# Nanobody design against a Streblomastix strix B30.2/SPRY protein

The target is a B30.2/SPRY domain-containing protein from Streblomastix strix, and the sequence used here may be just one domain of it. The site is mostly loops, with an acidic patch (D70, E73, D91, E92) and aromatic residues including W93, F132 and Y220.

Target sequence: MSVPTEFNVIGGLPGLGPDIMLEVLSECRLISNAVQFVGVNKKTLNIKNHARFFKIIETLNYPISIINNDPSEIVFSDIDGIMKKISKKNDEWITVSLTQILENGIWQMEAEFNNSSDWAVVGIVRDTYNIFAGAHPCLNPHHNLMVSYGMRDFRQFMGNGKIYYKGIGTLGNIAYKDNQKIKAEFDSEKGTVIFSVDGVQQPVYVRGINEKVRFFIYIYKSQTSCTIRSLKKLIAPTTKHVANEIAVQW

Starting nanobody: QVQLQESGGGLVQAGGSLRLSCAASEHLFSRSSFGWFRQAPGKEREFVAAINWNGSITYYADSVKGRFTISRDNAKRTQYLQMSSLKPEDTAVYYCAARLGRKAYPGEYYYEYWGQGTQVTVSS

A model of the two together, with the target as the first chain:
């Protein structure tokens, strides 16, 4: 690892100062690897007492795992050891959730769509709901257990960036497009999910979430892909109250 | 707005036959699988038959197997329900349904588009 002898970790982690151990931790990229590193010995375990530890953990990703409820229609691929790409085979409704249960803390997912023809959704679903193969998030009964933030050309349900829930679409958010970064931030203490597009917070949000949820996505067209770029547990929210905010009650 | 339009309903004697038609726009038809559902007075809507996007796979409710046949004609942009050996229990409003997907399913919650329905009355 190091060109001078003090950078060669073969001789042992106990020989490293806390600053070098924190640099090793910052290279882990995944929270599970960081947990393993911190637990190696007493000296690495003490790193969690450093002020820098919390800043480094804030940048680490959680593993992205997705429930494949329709193996005949989608293929998963790993990108960069962090991101997960969902690729479509045919024109078919695909609604799939991540496996991570959002129950404590503040959670953020970032997603990006390609070749969607504006058939794309990011949202949340009740933890205990088993999404059927062939389900559409805006049809009964699914829309009672799922909130959807859709793209522009969702002519019947989610057009023009609507937040859709329980048969009602709420306007105010932008109609995001392919290759834009869509963030969903769930705050378990406030009971909210708030969306951002390319770093711009959207005014229509969901409140009153007092149960466990999961993130989900929907895609339809052949050749569409969705890349889940990150899944993070944050120390502090990145969203705030905005003057024109509109609440959708969960 | 894409529409589905049923036709062919009416009054028929028990043991008789009737053919229902459901026309769709070219855009909807070529991208859809279809279903037929029915609702008798005071009862919940129930599945009758479904057909996938190219007609290769069909599903039938147990109560109609062997008597009803679902089909589709891509040139006419129409799907059909051929009903034979009709019984008074088949009396209901029949609904055409479509979903924008290749697979057909035997449940009403899979279908996005619905016709207004056509009455079928089977007299004893």

The nanobody meets this site mainly through CDR3. Numbering runs sequentially along each chain, with no antibody scheme. All structures and outcomes here are a model's predictions, plausible but untested by experiment. Each round mutates the baseline, the best design so far, and is compared with it.

## Round 1: R102→Q

R102→Q, in CDR3, gives a better predicted binder and becomes the baseline. The arginine rests against target N90, whereas the glutamine lies on target D91 and hydrogen-bonds through its backbone to D91 and E92. The shorter side chain may let the loop settle closer to these residues.

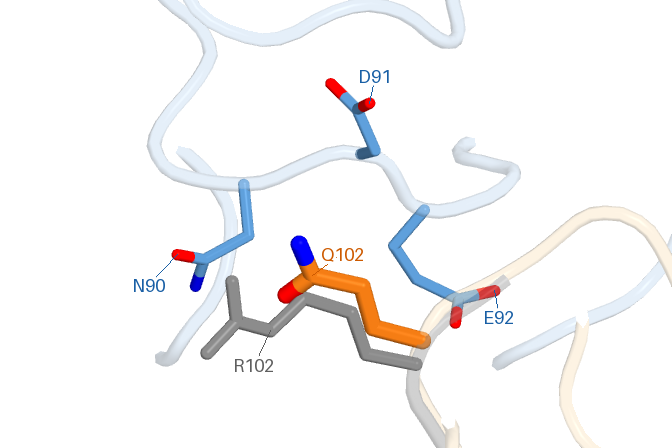
R102→Q beside target N90, D91 and E92, with the old side chain gray, the new one orange and the target's residues blue. Throughout, dashed lines are the polar contacts of just the one model drawn; only those that persist from model to model count as bonds in the text.

## Round 2: Y110→L

With Y110→L, also in CDR3, predicted binding is much weaker. The tyrosine lies against target F132 and G134, but with leucine the model cannot place the nanobody reliably. A flat ring probably suits the backbone exposed at a glycine.

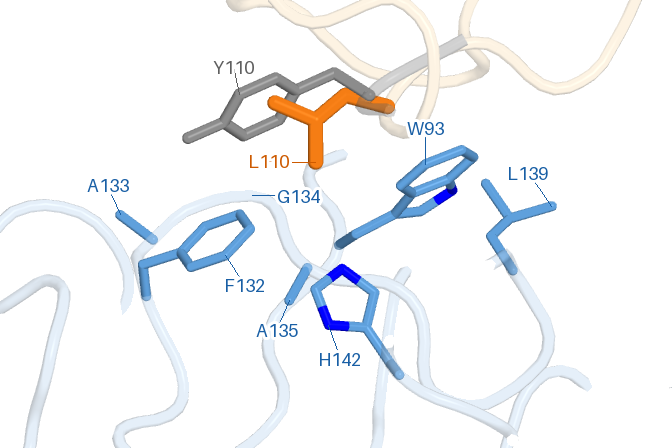
Y110→L with target F132, G134 and nearby residues.

## Round 3: Y109→I

Y109→I leaves predicted binding about level and is not kept. This CDR3 tyrosine touches target P141. Isoleucine holds that contact and adds target F132, to no evident benefit.

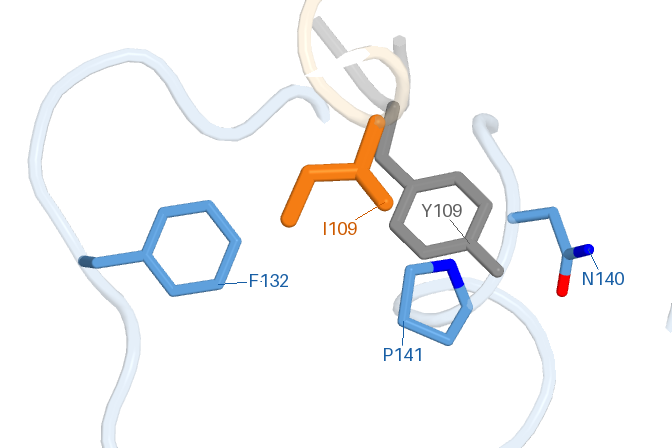
Y109→I with target F132, N140 and P141.

## Round 4: Y110→M

Y110→M is expected to hurt badly. The ring's contacts with target F132 and G134 give way to an uncertain binding arrangement. Methionine is flexible and hydrophobic, so those qualities alone seem unable to replace tyrosine.

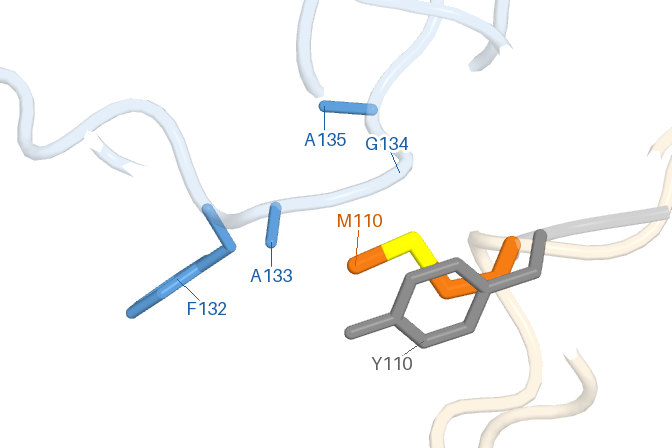
Y110→M with target residues F132 to A135.

## Round 5: L100→I

L100→I, in CDR3, makes a poorer predicted binder. The leucine sits among target W93, W119, F154 and R155, with a backbone hydrogen bond to W93. Isoleucine yields no dependable model of the complex, perhaps because branching next to the backbone restricts the loop.

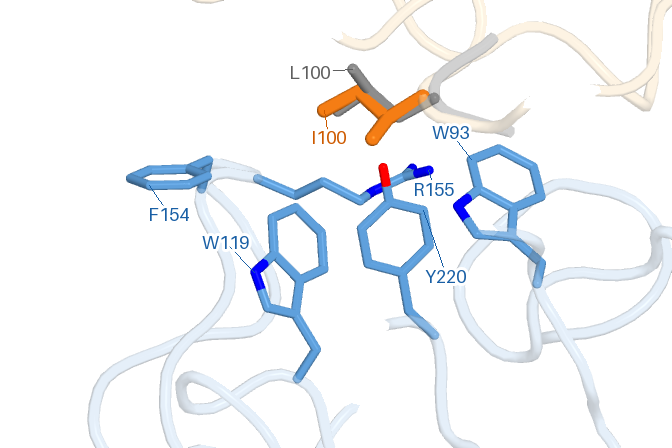
L100→I with target W93, W119, F154, R155 and Y220.

## Round 6: L100→G

The L100→G variant is predicted to bind more tightly and becomes the baseline. Glycine gives up all of leucine's side-chain contacts, and its backbone bonds to target Y220 instead of W93. Room or flexibility for the loop may matter more here than hydrophobic contact.

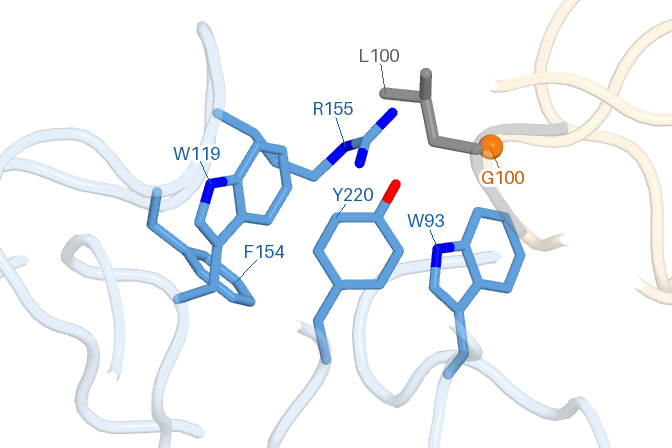
L100→G with target W93, W119, F154, R155 and Y220.

## Round 7: G107→S/Y109→I

G107→S/Y109→I makes little predicted difference, so the baseline stands. Position 107 in CDR3 has no lasting contact with the target as either residue. I109 again adds target F132 to the P141 contact.

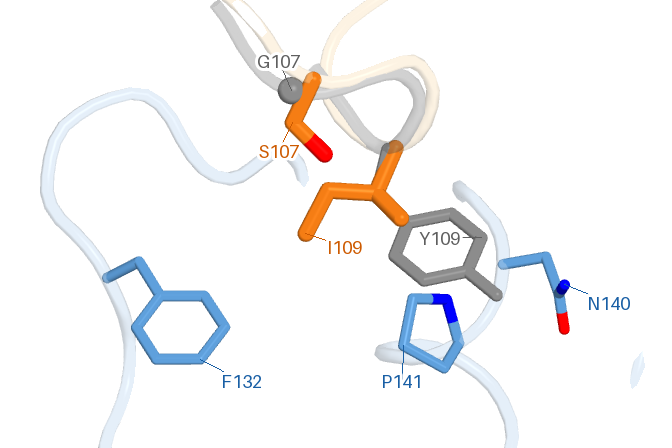
G107→S/Y109→I with target F132, N140 and P141.

## Round 8: Y110→I

Y110→I is predicted to weaken binding. Isoleucine keeps target G134 but trades F132 for A135. New hydrogen bonds elsewhere, from nanobody Y105 to target D70 and from the nanobody's Y109 backbone to target H142, do not compensate. This again suggests that the ring matters.

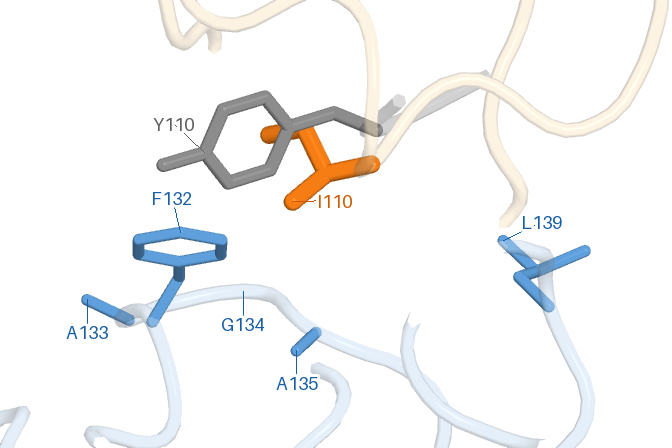
Y110→I with target F132, G134, A135 and nearby residues.

## Round 9: G100→A/K103→R

The CDR3 pair G100→A/K103→R is expected to hurt. Alanine keeps the backbone bond to target Y220 and adds one to W93. The lysine forms salt bridges with target D70 and E73 and a hydrogen bond with S72. Arginine bridges D70 and E92 instead, losing E73 and S72. Either mutation could be responsible.

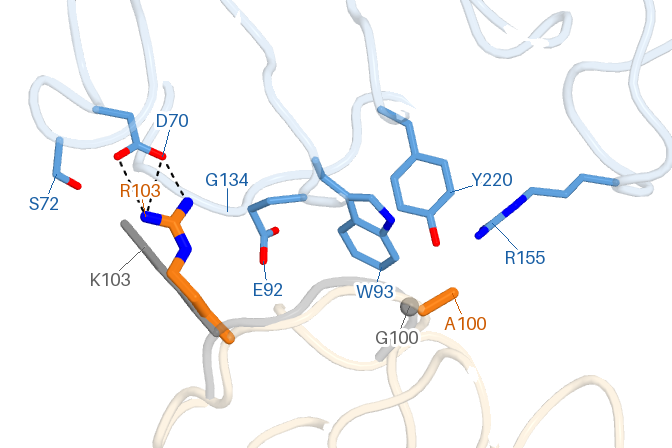
G100→A/K103→R with target D70, S72, E92, W93 and Y220.

## Round 10: R99→Y

R99→Y, in CDR3, gives a far poorer predicted binder. The arginine forms a salt bridge with target E92, lies against W93 and hydrogen-bonds to the G134 backbone. Tyrosine touches all three but offers E92 only a neutral hydrogen bond and drops the bond to G134. The lost charge is a likely cause.

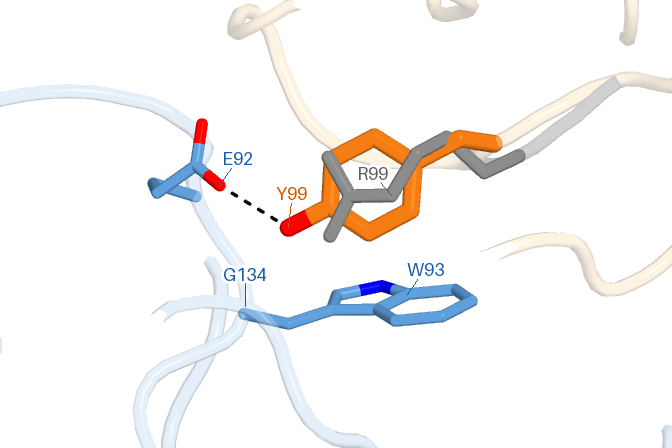
R99→Y with target E92, W93 and G134.

## Round 11: Y109→D

Predicted binding is essentially unchanged by Y109→D, which is not kept. Aspartate touches target P141, as tyrosine does. With aromatic, aliphatic and acidic residues faring alike, the position appears tolerant.

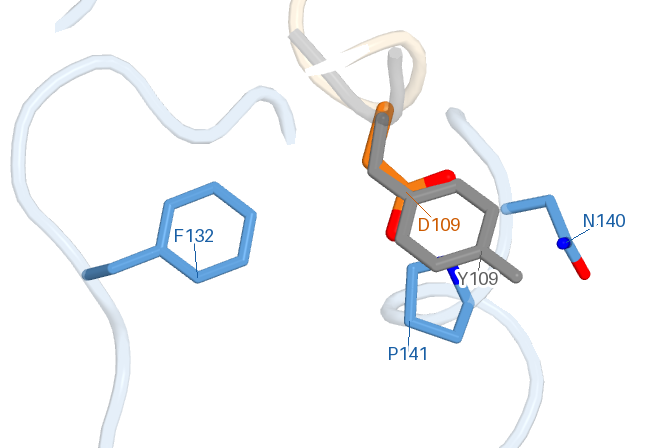
Y109→D with target F132, N140 and P141.

## Round 12: L28→Y/Y109→I

L28→Y/Y109→I is expected to help, and both mutations enter the baseline. Position 28, in CDR1, makes no consistent target contact before or after, though nearby nanobody R31 now reaches target W119. I109 adds target F132 as before. Its earlier neutrality hints at an indirect effect of Y28, but that mutation is never tried alone, and the contacts do not settle the cause.

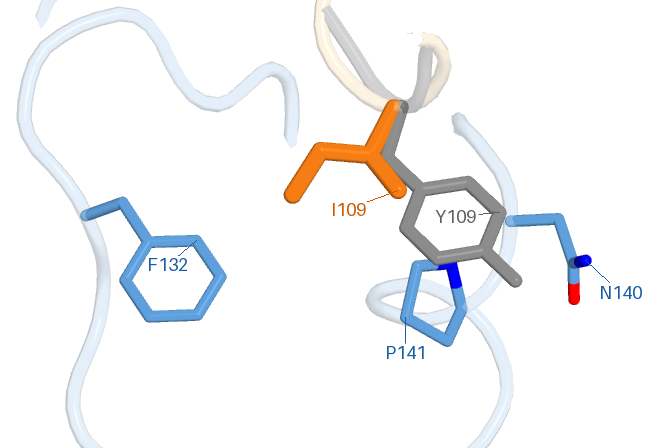
Y109→I with target F132, N140 and P141.

## Round 13: Y105→L

The Y105→L variant is predicted to bind far more weakly. This CDR3 tyrosine covers target A133 and G134, while leucine only grazes G134. A broad ring probably spans these small residues in a way leucine cannot.

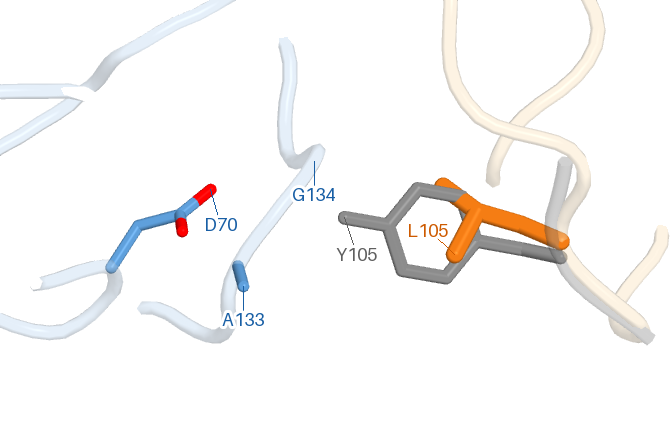
Y105→L with target D70, A133 and G134.

## Round 14: G100→R

G100→R produces a poorer predicted binder. Arginine keeps the backbone bond to target Y220, adds one to W93 and reaches W119 and F154. Nanobody R31 leaves target W119 for a salt bridge with D91. As with leucine, filling this space seems to cost more than the added contacts return.

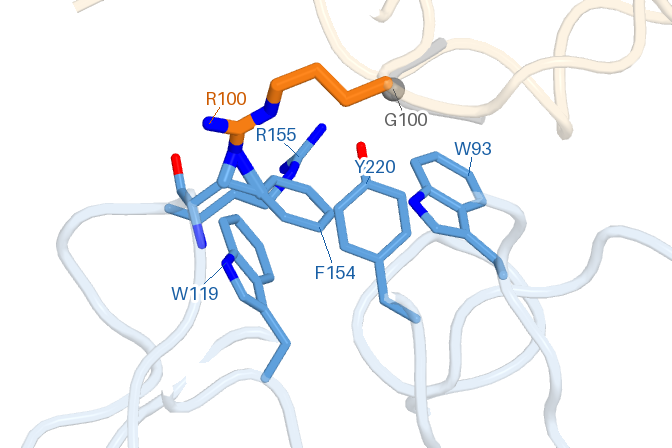
G100→R with target W93, W119, F154, R155 and Y220.

## Round 15: G101→Y

G101→Y, in CDR3, is expected to hurt severely. The glycine sits in faint contact with target D91, E92, W93 and Y220. With tyrosine the model finds no convincing placement, probably because the ring is too large for the gap.

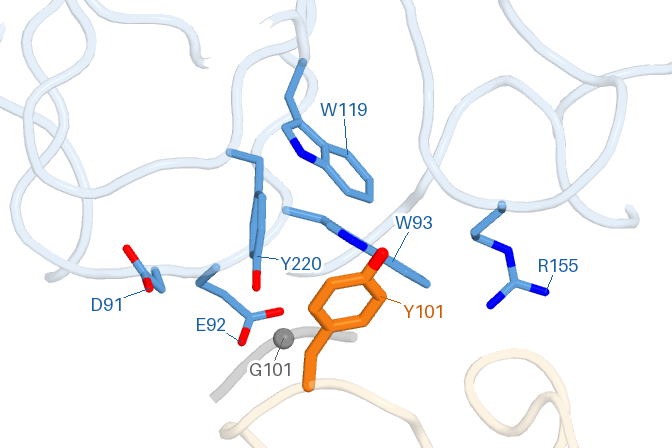
G101→Y with target D91, E92, W93, Y220 and nearby residues.

## Round 16: Q102→D/K103→H

Q102→D/K103→H is a much poorer predicted binder. Aspartate keeps the backbone pairing with target D91 but brings a negative charge close to that acidic residue and loses the backbone bond to E92. Histidine hydrogen-bonds to target E73 but lacks lysine's salt bridges to D70 and E73 and its bond to S72. Both mutations plausibly worsen the charge match, and their effects cannot be separated.

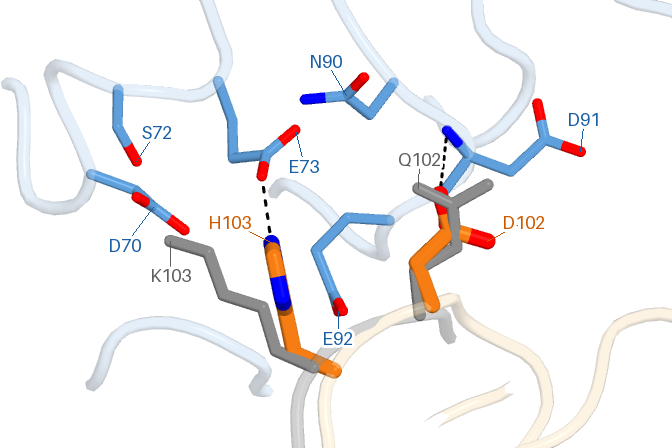
Q102→D/K103→H with target D70, S72, E73, D91 and E92.

## Round 17: G101→S

With G101→S, the nanobody is predicted to bind more tightly, and the mutation is kept. Where glycine only brushes the target, serine hydrogen-bonds to E92 and to the backbones of D91 and W93. Nanobody G100 also gains a backbone bond to target W93, while R31 loses its contact with target W119. Serine seems small enough to fit and polar enough to use the surrounding partners.

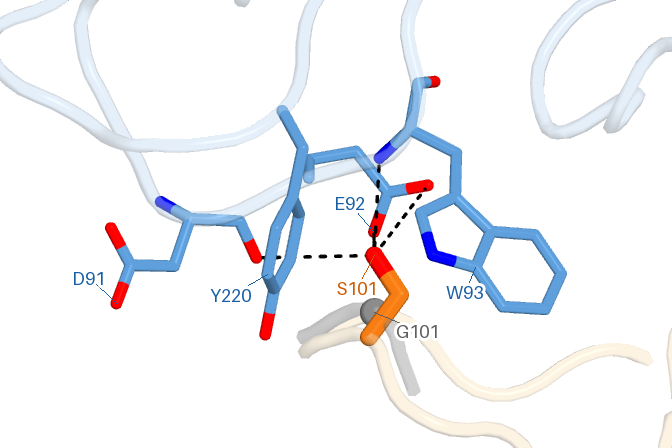
G101→S with target D91, E92, W93 and Y220.

## The final design

The best design carries L28→Y/L100→G/G101→S/R102→Q/Y109→I. It is a far better predicted binder than the starting nanobody, and its interface is modelled with confidence.

Final nanobody: QVQLQESGGGLVQAGGSLRLSCAASEHYFSRSSFGWFRQAPGKEREFVAAINWNGSITYYADSVKGRFTISRDNAKRTQYLQMSSLKPEDTAVYYCAARGSQKAYPGEIYYEYWGQGTQVTVSS

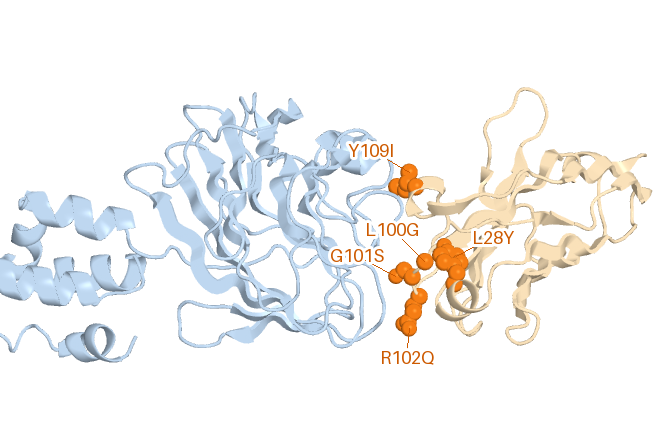
The final complex, with the target pale blue, the nanobody pale orange and side chains that differ from the start as orange spheres.

## What this target wants

The predictions favor a CDR3 whose residues 99 to 103 follow target D91 to W93 closely, with many backbone hydrogen bonds. They favor positive charge at both ends: nanobody R99 against target E92, and K103 against target D70 and E73, although K103 is only ever replaced alongside another mutation. Between them, glycine does best at 100, small polar serine at 101 and neutral glutamine at 102.

Tyrosines at nanobody positions 105 and 110 are preferred over the flat surface around target G134. Position 109 accepts varied side chains, and Y28 may help indirectly.

The predictions argue against bulk at 100 or 101, aliphatic replacements for Y105 or Y110, and loss of the charge at 99. More tentatively, they disfavor an acid at 102 or a substitute for K103. Extra contacts alone are a poor guide to predicted binding at this site.